Researcher: The target is dUTP diphosphatase from Alphabaculovirus.

Target sequence: MSSERDYEKKGTLSPLCCKIHLQRNAYMPKLITSKSAGYDLQTPVDFVIKARDSCAIDVGFRMELPLGVYAKIENHSTMTKHQIVVASDVVDNNNYKNNLRVNLFNHGKKSRHFKRGDKIAQIILKKYCIIPVIQVNALGLNCDEEKQEEETYV

Starting binder: MSEEEKEKLEKEQDEVFEEALKEPGLSEEELLRLIFIVMKDKDVEEVIAFLFPYEGKEGTLVNVILKNGDILPMSAKLLKEFAKKVEEELAQ

The predicted pose of the binder on its target:
Amino acid sequence: MSSERDYEKKGTLSPLCCKIHLQRNAYMPKLITSKSAGYDLQTPVDFVIKARDSCAIDVGFRMELPLGVYAKIENHSTMTKHQIVVASDVVDNNNYKNNLRVNLFNHGKKSRHFKRGDKIAQIILKKYCIIPVIQVNALGLNCDEEKQEEETYV
Amino acid sequence: MSEEEKEKLEKEQDEVFEEALKEPGLSEEELLRLIFIVMKDKDVEEVIAFLFPYEGKEGTLVNVILKNGDILPMSAKLLKEFAKKVEEELAQ
């Protein structure tokens, strides 16, 4: 029984374990392929997005991601074929208290109707490192940028 | 991956989700221990797991990603069985 404890300690693996707080009738994200690492997001509601307009769809769940992982909301081909795109967004440990929302922009000429269960976006889970950023050049370059920024703030 | 293969994987994940709702889930601690074991299998590339409370239940859903690109959706029961198999292989 205890012989596996050494493997657990030696395994400095970084497994991805997420908590998903799923509301009624919401859909669990589904993995499409390991190469894209994309999870399909399905709308829990019927909706319409008018031509040249935008909407936000609450997908009905929130995610708690492990430290060192974030989720990025990306386009899905089921939508982009209608010239509908998502605003790219990031979910990390600091903002998991709210449900995921997919912001959709219809750049097409037609209103589009979608039904509960339609795929509207994907999320991609990514590992990240926290790396300090150190300035290695003199402060003189910053002075030039400050003057330039004052003129371009309009 | 063909469209037919994608549809099969989607159906498998739906089926595993339904099975996950019928059984007790794993605590986060138990889940991480099992994932640690499974990751020692030579064919396993990555494991992605979700713990989810759903309609008064707690569930566990896992995708085991193999180095060849295959994705094996698993419930808590299937994950335990897989981990046991890996442990037996390592004991040899």
């Amino acid at each position: 029984m205890s012989s596996e404890r050494d493997y657990e300690k030696k395994g400095t693996l970084s497994p991805l374990c997420c908590k998903i707080h799923l509301q009624r009738n919401a859909y669990m994200p589904k993995l499409i392929t390991s190469k894209s690492a994309g999870y399909d997001l399905q709308t829990p509601v019927d909706f319409v997005i008018k031509a040249r307009d935008s909407c936000a769809i609450d997908v009905g769940f929130r995610m708690e991601l492990p430290l060192g992982v974030y989720a990025k909301i990306e386009n899905h081909s089921t939508m982009t074929k209608h010239q509908i795109v998502v605003a790219s967004d990031v979910v990390d440990n600091n903002n998991y208290k709210n449900n995921l929302r997919v912001n959709l922009f219809n750049h097409g000429k037609k209103s589009r109707h979608f039904k509960r269960g339609d795929k509207i976006a994907q999320i991609i889970l990514k590992k990240y490192c926290i790396i300090p950023v150190i300035q290695v050049n003199a402060l003189g370059l910053n002075c030039d940028e400050e003057k330039q920024e004052e003129e371009t703030y309009v | 991956m063909s469209e037919e293969e994608k549809e099969k994987l989607e159906k498998e994940q739906d089926e595993v989700f339904e099975e996950a709702l019928k059984e007790p889930g794993l605590s986060e601690e138990e889940l991480l221990r099992l994932i640690f074991i499974v990751m020692k299998d030579k064919d396993v590339e990555e494991v992605i797991a979700f713990l989810f409370p759903y309609e008064g239940k707690e569930g566990t859903l896992v995708n085991v990603i193999l180095k060849n690109g295959d994705i094996l959706p698993m419930s808590a029961k299937l994950l335990k069985e897989f981990a046991k198999k890996v442990e037996e292989e390592l004991a040899q």

Every structure and outcome here reflects a computed picture of the interface, not a laboratory measurement.

For the first round, true or false: the binder with L51Q holds the target less tightly than the starting design does.

Modeller: True, it is predicted to bind less tightly. L51, in the binder's first strand, rests against target C17 and forms backbone hydrogen bonds with target C18 and I20. Glutamine keeps all of that, so the contacts don't explain the drop, though a polar amide may suit the spot beside C17 less well than leucine. The starting design remains the parent, the best so far.

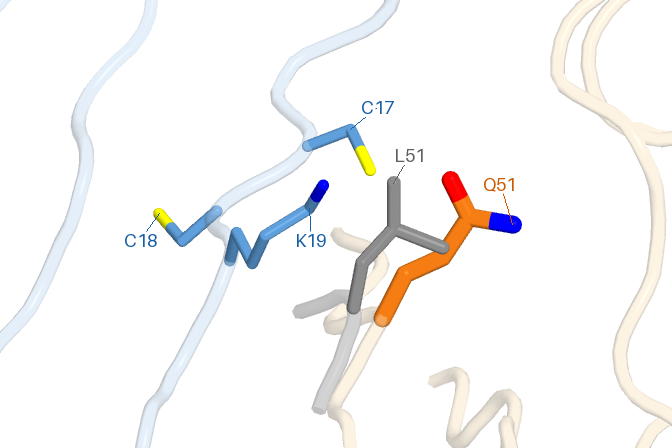
L51Q near target C17, C18 and K19, with the old side chain gray, the new one orange and target residues blue. Throughout, dashed lines are the polar contacts of just the one model drawn; only those that persist from model to model count as bonds in the text.

Researcher: Do R33N and I71R together make the binder stick better?

Modeller: No, predicted binding is worse. R33, in the second helix, has no steady contact with the target, while I71, in the third strand, lies against target L31, T33 and S34. The variant has no reliable placement. Putting a charge into that packed spot is a plausible cause, but the substitutions aren't separated, and neither is kept.

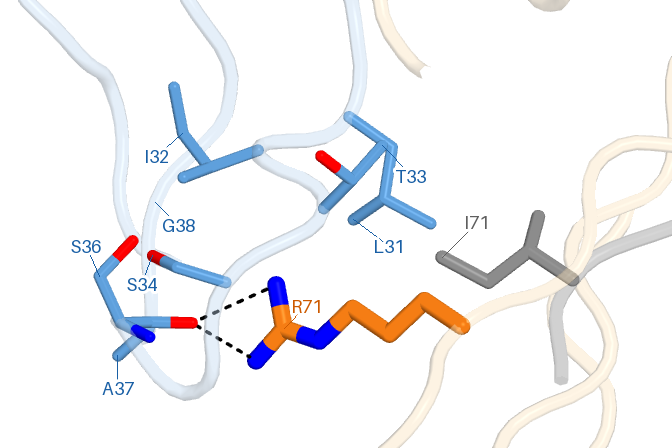
I71R with target L31, I32, T33 and S34.

Researcher: Briefly: D14T with F52D, and binding?

Modeller: The pair greatly impairs it in the prediction. D14, in the first helix, forms a salt bridge with target K30, and F52, in the first strand, covers target I20 and M28. Threonine removes a charge, aspartate brings one to a greasy surface, and the binding position becomes uncertain. Either could be responsible, and the parent stands.

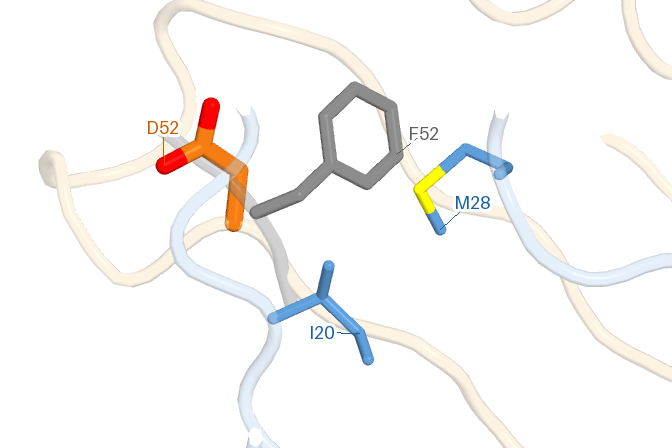
F52D with target I20 and M28.

Researcher: Does G69S give better affinity than the parent has?

Modeller: No, the computed affinity is poorer, so glycine stays. In the third strand, both glycine and serine make a backbone hydrogen bond to target S34, but the variant loses the contact between binder L31 and target C17. Glycine may allow a backbone shape that serine strains, though the local contacts don't show this.

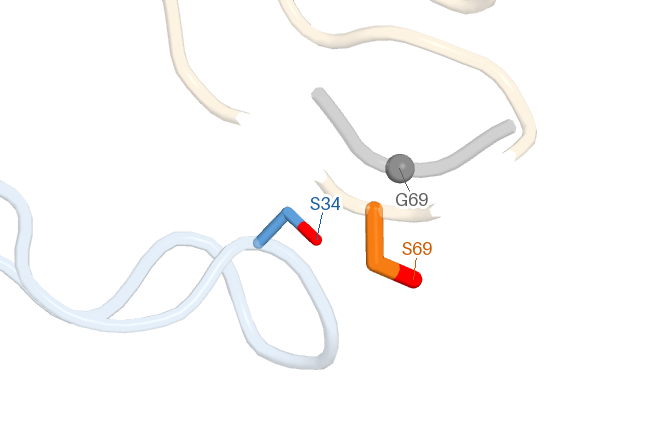
G69S beside target S34.

Researcher: True or false: E55M would cost the binder some of its binding.

Modeller: True, the predicted loss is large. E55 sits in the loop after the first strand and forms a salt bridge with target R24. Methionine has no charge to offer the arginine, and the variant finds no dependable position, which suggests that this pairing helps anchor the parent. We keep E55.

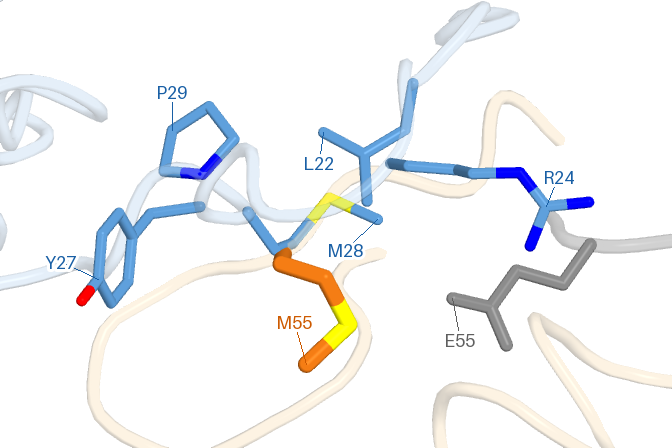
E55M, laid onto the parent's pose, near target L22, R24 and M28.

Researcher: True or false: the F36H variant binds less tightly than the parent.

Modeller: False, predicted binding is roughly equal. F36, in the second helix, only grazes target Y7 and L13, and histidine makes no lasting contact. The ring seems to contribute little in this design, so a more polar one is tolerated. With nothing gained, the parent is unchanged.

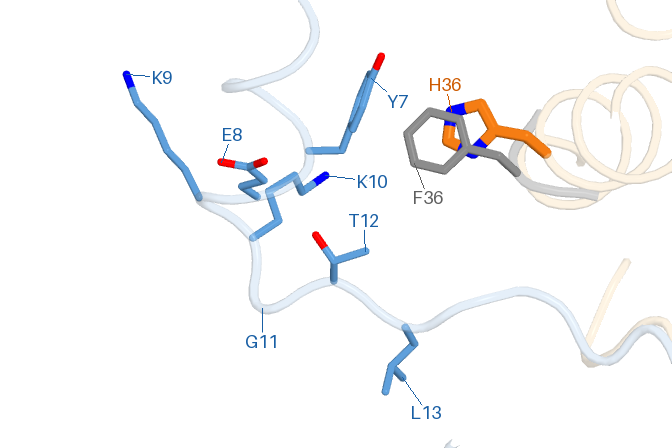
F36H near target residues Y7 through L13.

Researcher: Does L9Y help the binder stick?

Modeller: No, it makes modelled binding worse and is dropped. L9, in the first helix, nestles against target I32, which tyrosine merely brushes. Binder E10 gains contact with I32, and binder F50 and L61 with target M28, but packing is lost at target K30, C17 and L22. The bulkier ring probably fits poorly and shifts the binder.

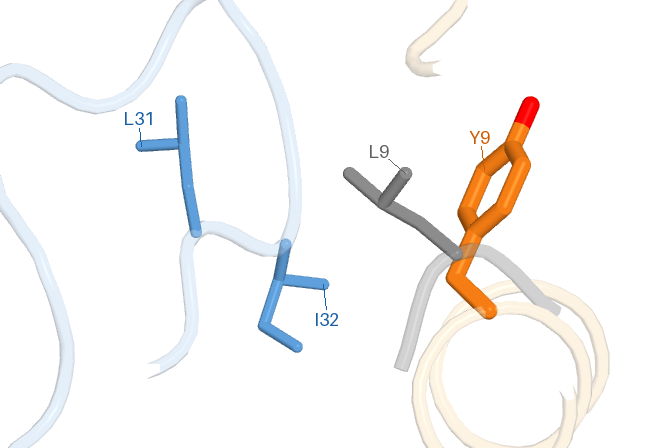
L9Y beside target L31 and I32.

Researcher: Briefly: A49S plus N63L, and binding?

Modeller: Predicted binding is severely impaired. A49, in the first strand, makes backbone hydrogen bonds with target L16 and C18, and N63, in the second strand, touches target L31. The variant cannot be placed with confidence. Serine may crowd the paired strands, or leucine may fit badly where asparagine sits, but this round can't tell us which. Neither goes forward.

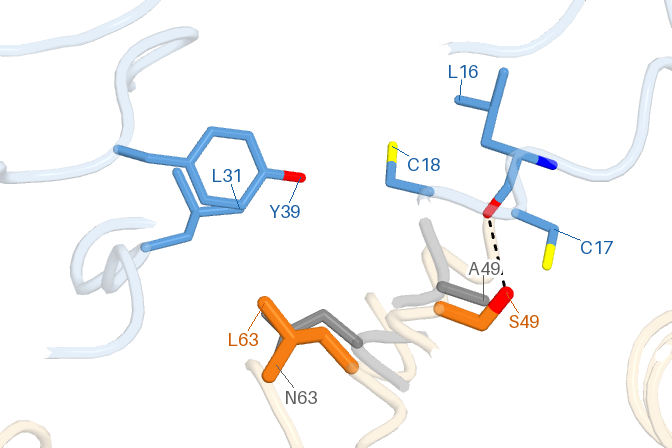
A49S and N63L with target L16, C17, C18, L31 and Y39.

Researcher: Does D14L give better affinity than the parent has?

Modeller: No, the expected affinity is far poorer. Aspartate both touches target K30 and pairs with its charge. Leucine could offer only nonpolar contact, and no convincing complex emerges. This lone substitution points to the salt bridge as important, in keeping with the earlier pair containing D14T. D14 stays.

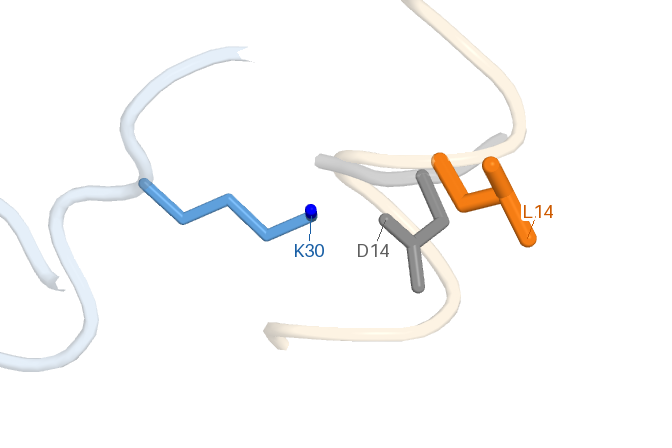
D14L beside target K30.

Researcher: True or false: A49G would cost the binder some binding.

Modeller: False, it is predicted to gain binding. Glycine retains the backbone hydrogen bonds to target L16 and C18. Meanwhile, binder L32 and F36 in the second helix come against target P15, and binder E10 reaches target I32. Removing the methyl group probably lets the surfaces settle closer, outweighing glycine's usual cost in a strand. This variant becomes the parent.

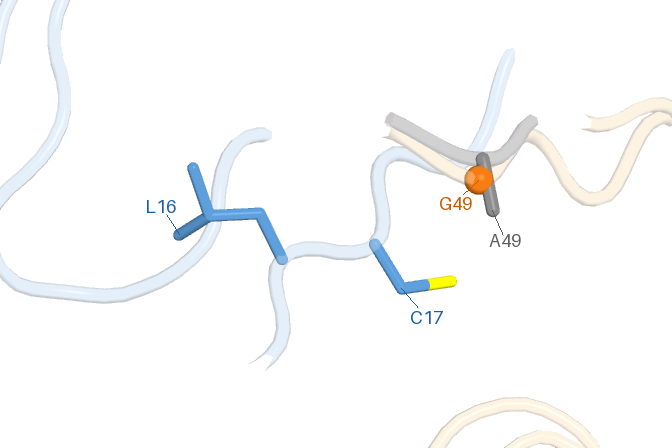
A49G beside target L16 and C17.

Researcher: True or false: on this new parent, L51Q makes binding less tight.

Modeller: True, much less tight in the prediction. Glutamine again preserves leucine's contact with target C17 and its backbone bonds. This time, though, binder I48 parts from target Y39, binder P53 from target K19 and binder I71 from target S34. The result on both backgrounds suggests that a nonpolar side chain seats this strand better, and L51 is retained.

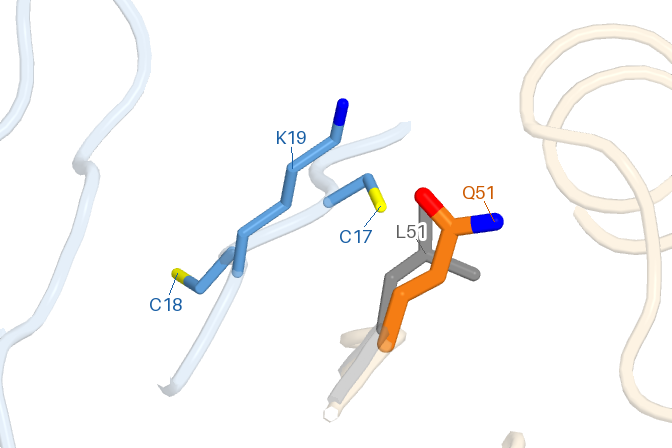
L51Q with target C17, C18 and K19.

Researcher: Do D14E and E55R together make it stick better?

Modeller: No, computed binding is far worse. The parent's D14 and E55 form salt bridges with target K30 and R24 respectively, while the variant has no trustworthy pose. Arginine at 55 would face a like charge, and glutamate at 14 keeps its charge but reaches farther. Repulsion is a reasonable suspect, although D14E may contribute. Both are discarded.

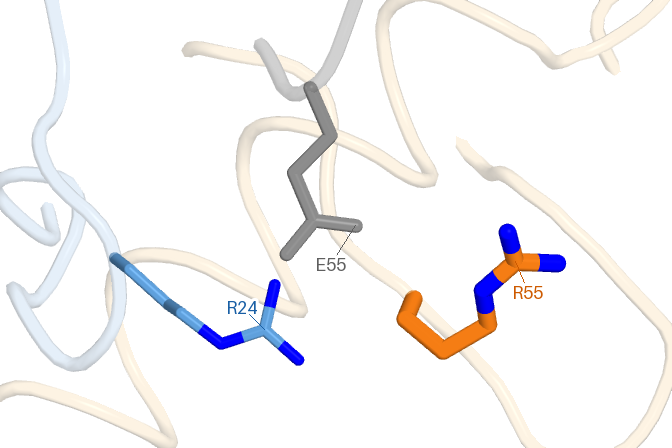
E55R, laid onto the parent's pose, near target R24.

Researcher: Briefly: F17V and binding?

Modeller: It sharply impairs predicted binding. F17 extends from the first helix onto target L22 and M28, and with valine the binder's position is unresolved. Valine is also hydrophobic, but it is probably too short to cover that patch, and its branching is less favorable in a helix. Phenylalanine stays.

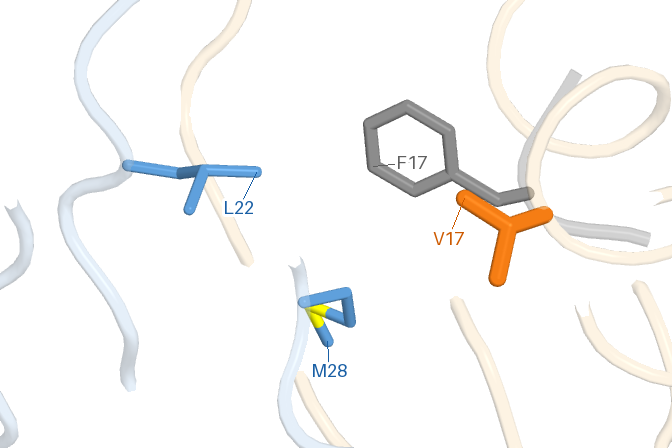
F17V with target L22 and M28.

Researcher: Do E10A and F52M give better affinity than the parent has?

Modeller: No, the modelled affinity is much poorer. E10, in the first helix, touches target I32 and forms a salt bridge with target K119, though it lies near the like charge of target D40. Alanine sheds both charge interactions and only skims target K30 and I32. Methionine at 52 keeps phenylalanine's contact with target M28 but loses I20. Binder I48 and P53 also lose target Y39 and K19. The blame can't be divided, and the parent stands.

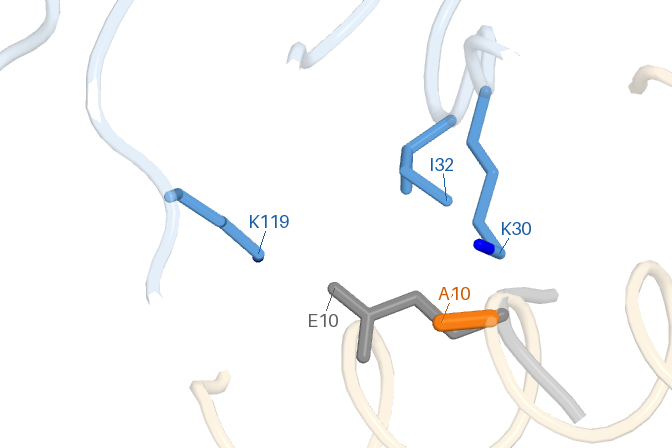
E10A with target K30, I32 and K119.

Researcher: True or false: I35A would cost the binder some binding.

Modeller: False, the prediction shows a gain. In the second helix, alanine touches target P15 just as isoleucine does. Binder E28 now meets target C17, and binder V47 adds backbone hydrogen bonding with target L16, although binder I48 loses target Y39. The smaller side chain may let the helix approach and the strand pairing extend. I35A joins A49G in the parent.

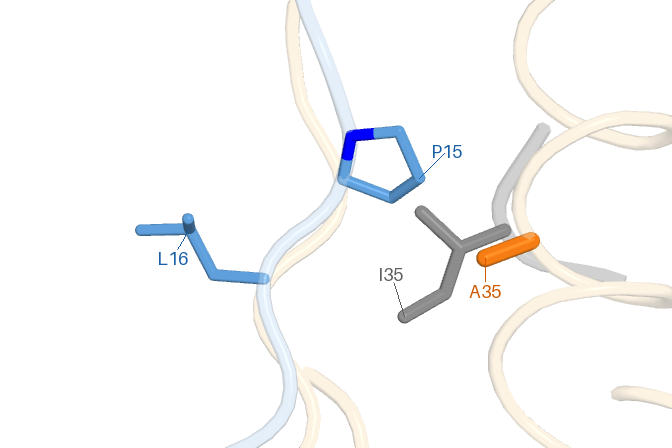
I35A beside target P15 and L16.

Researcher: True or false: the variant with L32M and P53E binds less tightly than the parent.

Modeller: False, it is predicted to bind more tightly, and both substitutions are carried forward. Methionine at 32 keeps leucine's contacts with target P15 and C17. P53, in the first strand, only brushes target I20, H21 and L22, whereas glutamate forms backbone hydrogen bonds with I20 and L22. Proline lacks a backbone NH, so replacing it plausibly lengthens the pairing, but neither substitution is tested alone. Binder I48 regains target Y39 and binder L61 meets target M28, while binder F17 loses target L22 and binder F52 leaves target I20 and M28.

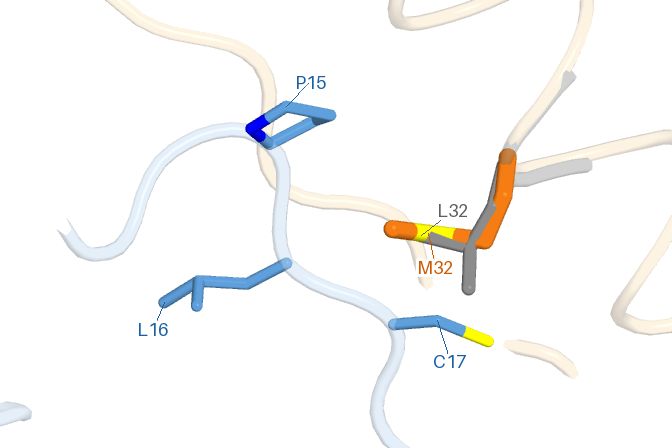
L32M with target P15, L16 and C17.

Researcher: Do G49W and I65M make the binder stick better?

Modeller: No, predicted binding is far worse, and neither is kept. Tryptophan preserves glycine's backbone bonds and adds contact with target P15 and C17. However, binder E28 and L31 lose target C17, and binder E10 loses target I32, although binder F17 recovers target L22. In the second strand, I65 rests on target L31, which methionine fails to hold. The large ring may wedge the second helix away, consistent with glycine's advantage over alanine, but I65M could also account for the drop.

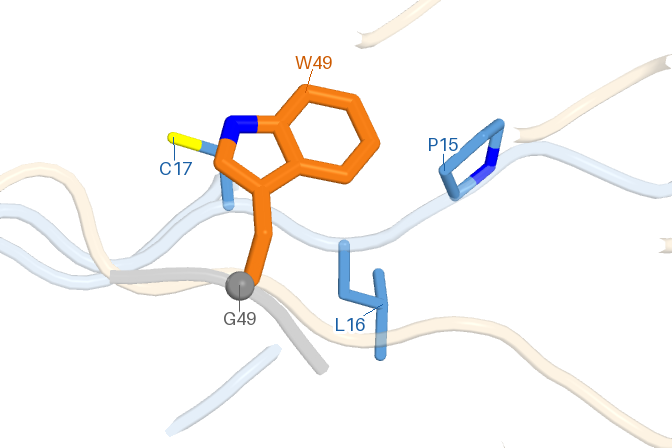
G49W with target P15, L16 and C17.

Researcher: Which design is best overall?

Modeller: The one carrying L32M, I35A, A49G and P53E. Its predicted binding is far better than the starting design's, and its interface is modelled with confidence.

Final binder: MSEEEKEKLEKEQDEVFEEALKEPGLSEEELMRLAFIVMKDKDVEEVIGFLFEYEGKEGTLVNVILKNGDILPMSAKLLKEFAKKVEEELAQ

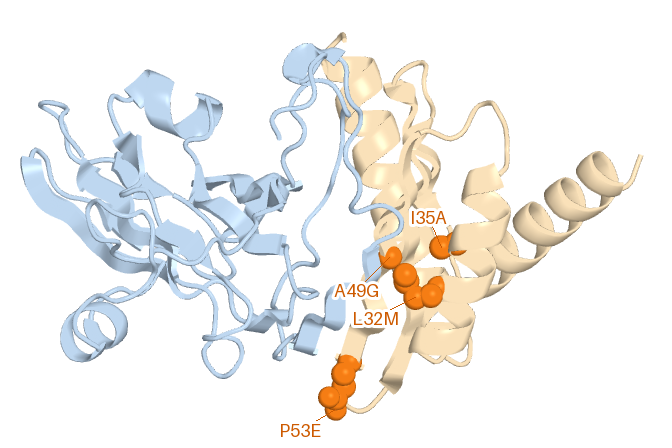
The final complex, with the target pale blue, the binder pale orange and side chains that differ from the start as orange spheres.

Researcher: What does this target want from a binder?

Modeller: The predictions favor a binder strand that pairs with the target's backbone from L16 to L22, through binder positions 47, 49, 51 and 53. They prefer glycine at 49 and alanine at 35, where small side chains seem to allow a closer fit around target P15 to C17. Leucine does better than glutamine at 51. A residue with a free backbone NH looks useful at 53, although that evidence comes paired with L32M.

Around the strand, the favored design covers nonpolar patches: binder F50 lies on target C18, I20, M28 and Y39, binder F17 on target M28, binder L9 on target I32, and binder I65 and I71 on target L31. Acidic side chains meet the target's basic ones, with binder D14 facing K30, E10 facing K119 and E28 facing K19. Binder E55 also appears important in the earlier designs, although its salt bridge to target R24 is not seen in the final one.

The predictions argue against replacing the acids at 14 or 55 with hydrophobic residues, shrinking F17 to valine, enlarging L9 to tyrosine or giving G69 a serine side chain. Bulk at 49 and positive charge at 55 or 71 also look unfavorable, but those appear only alongside other substitutions.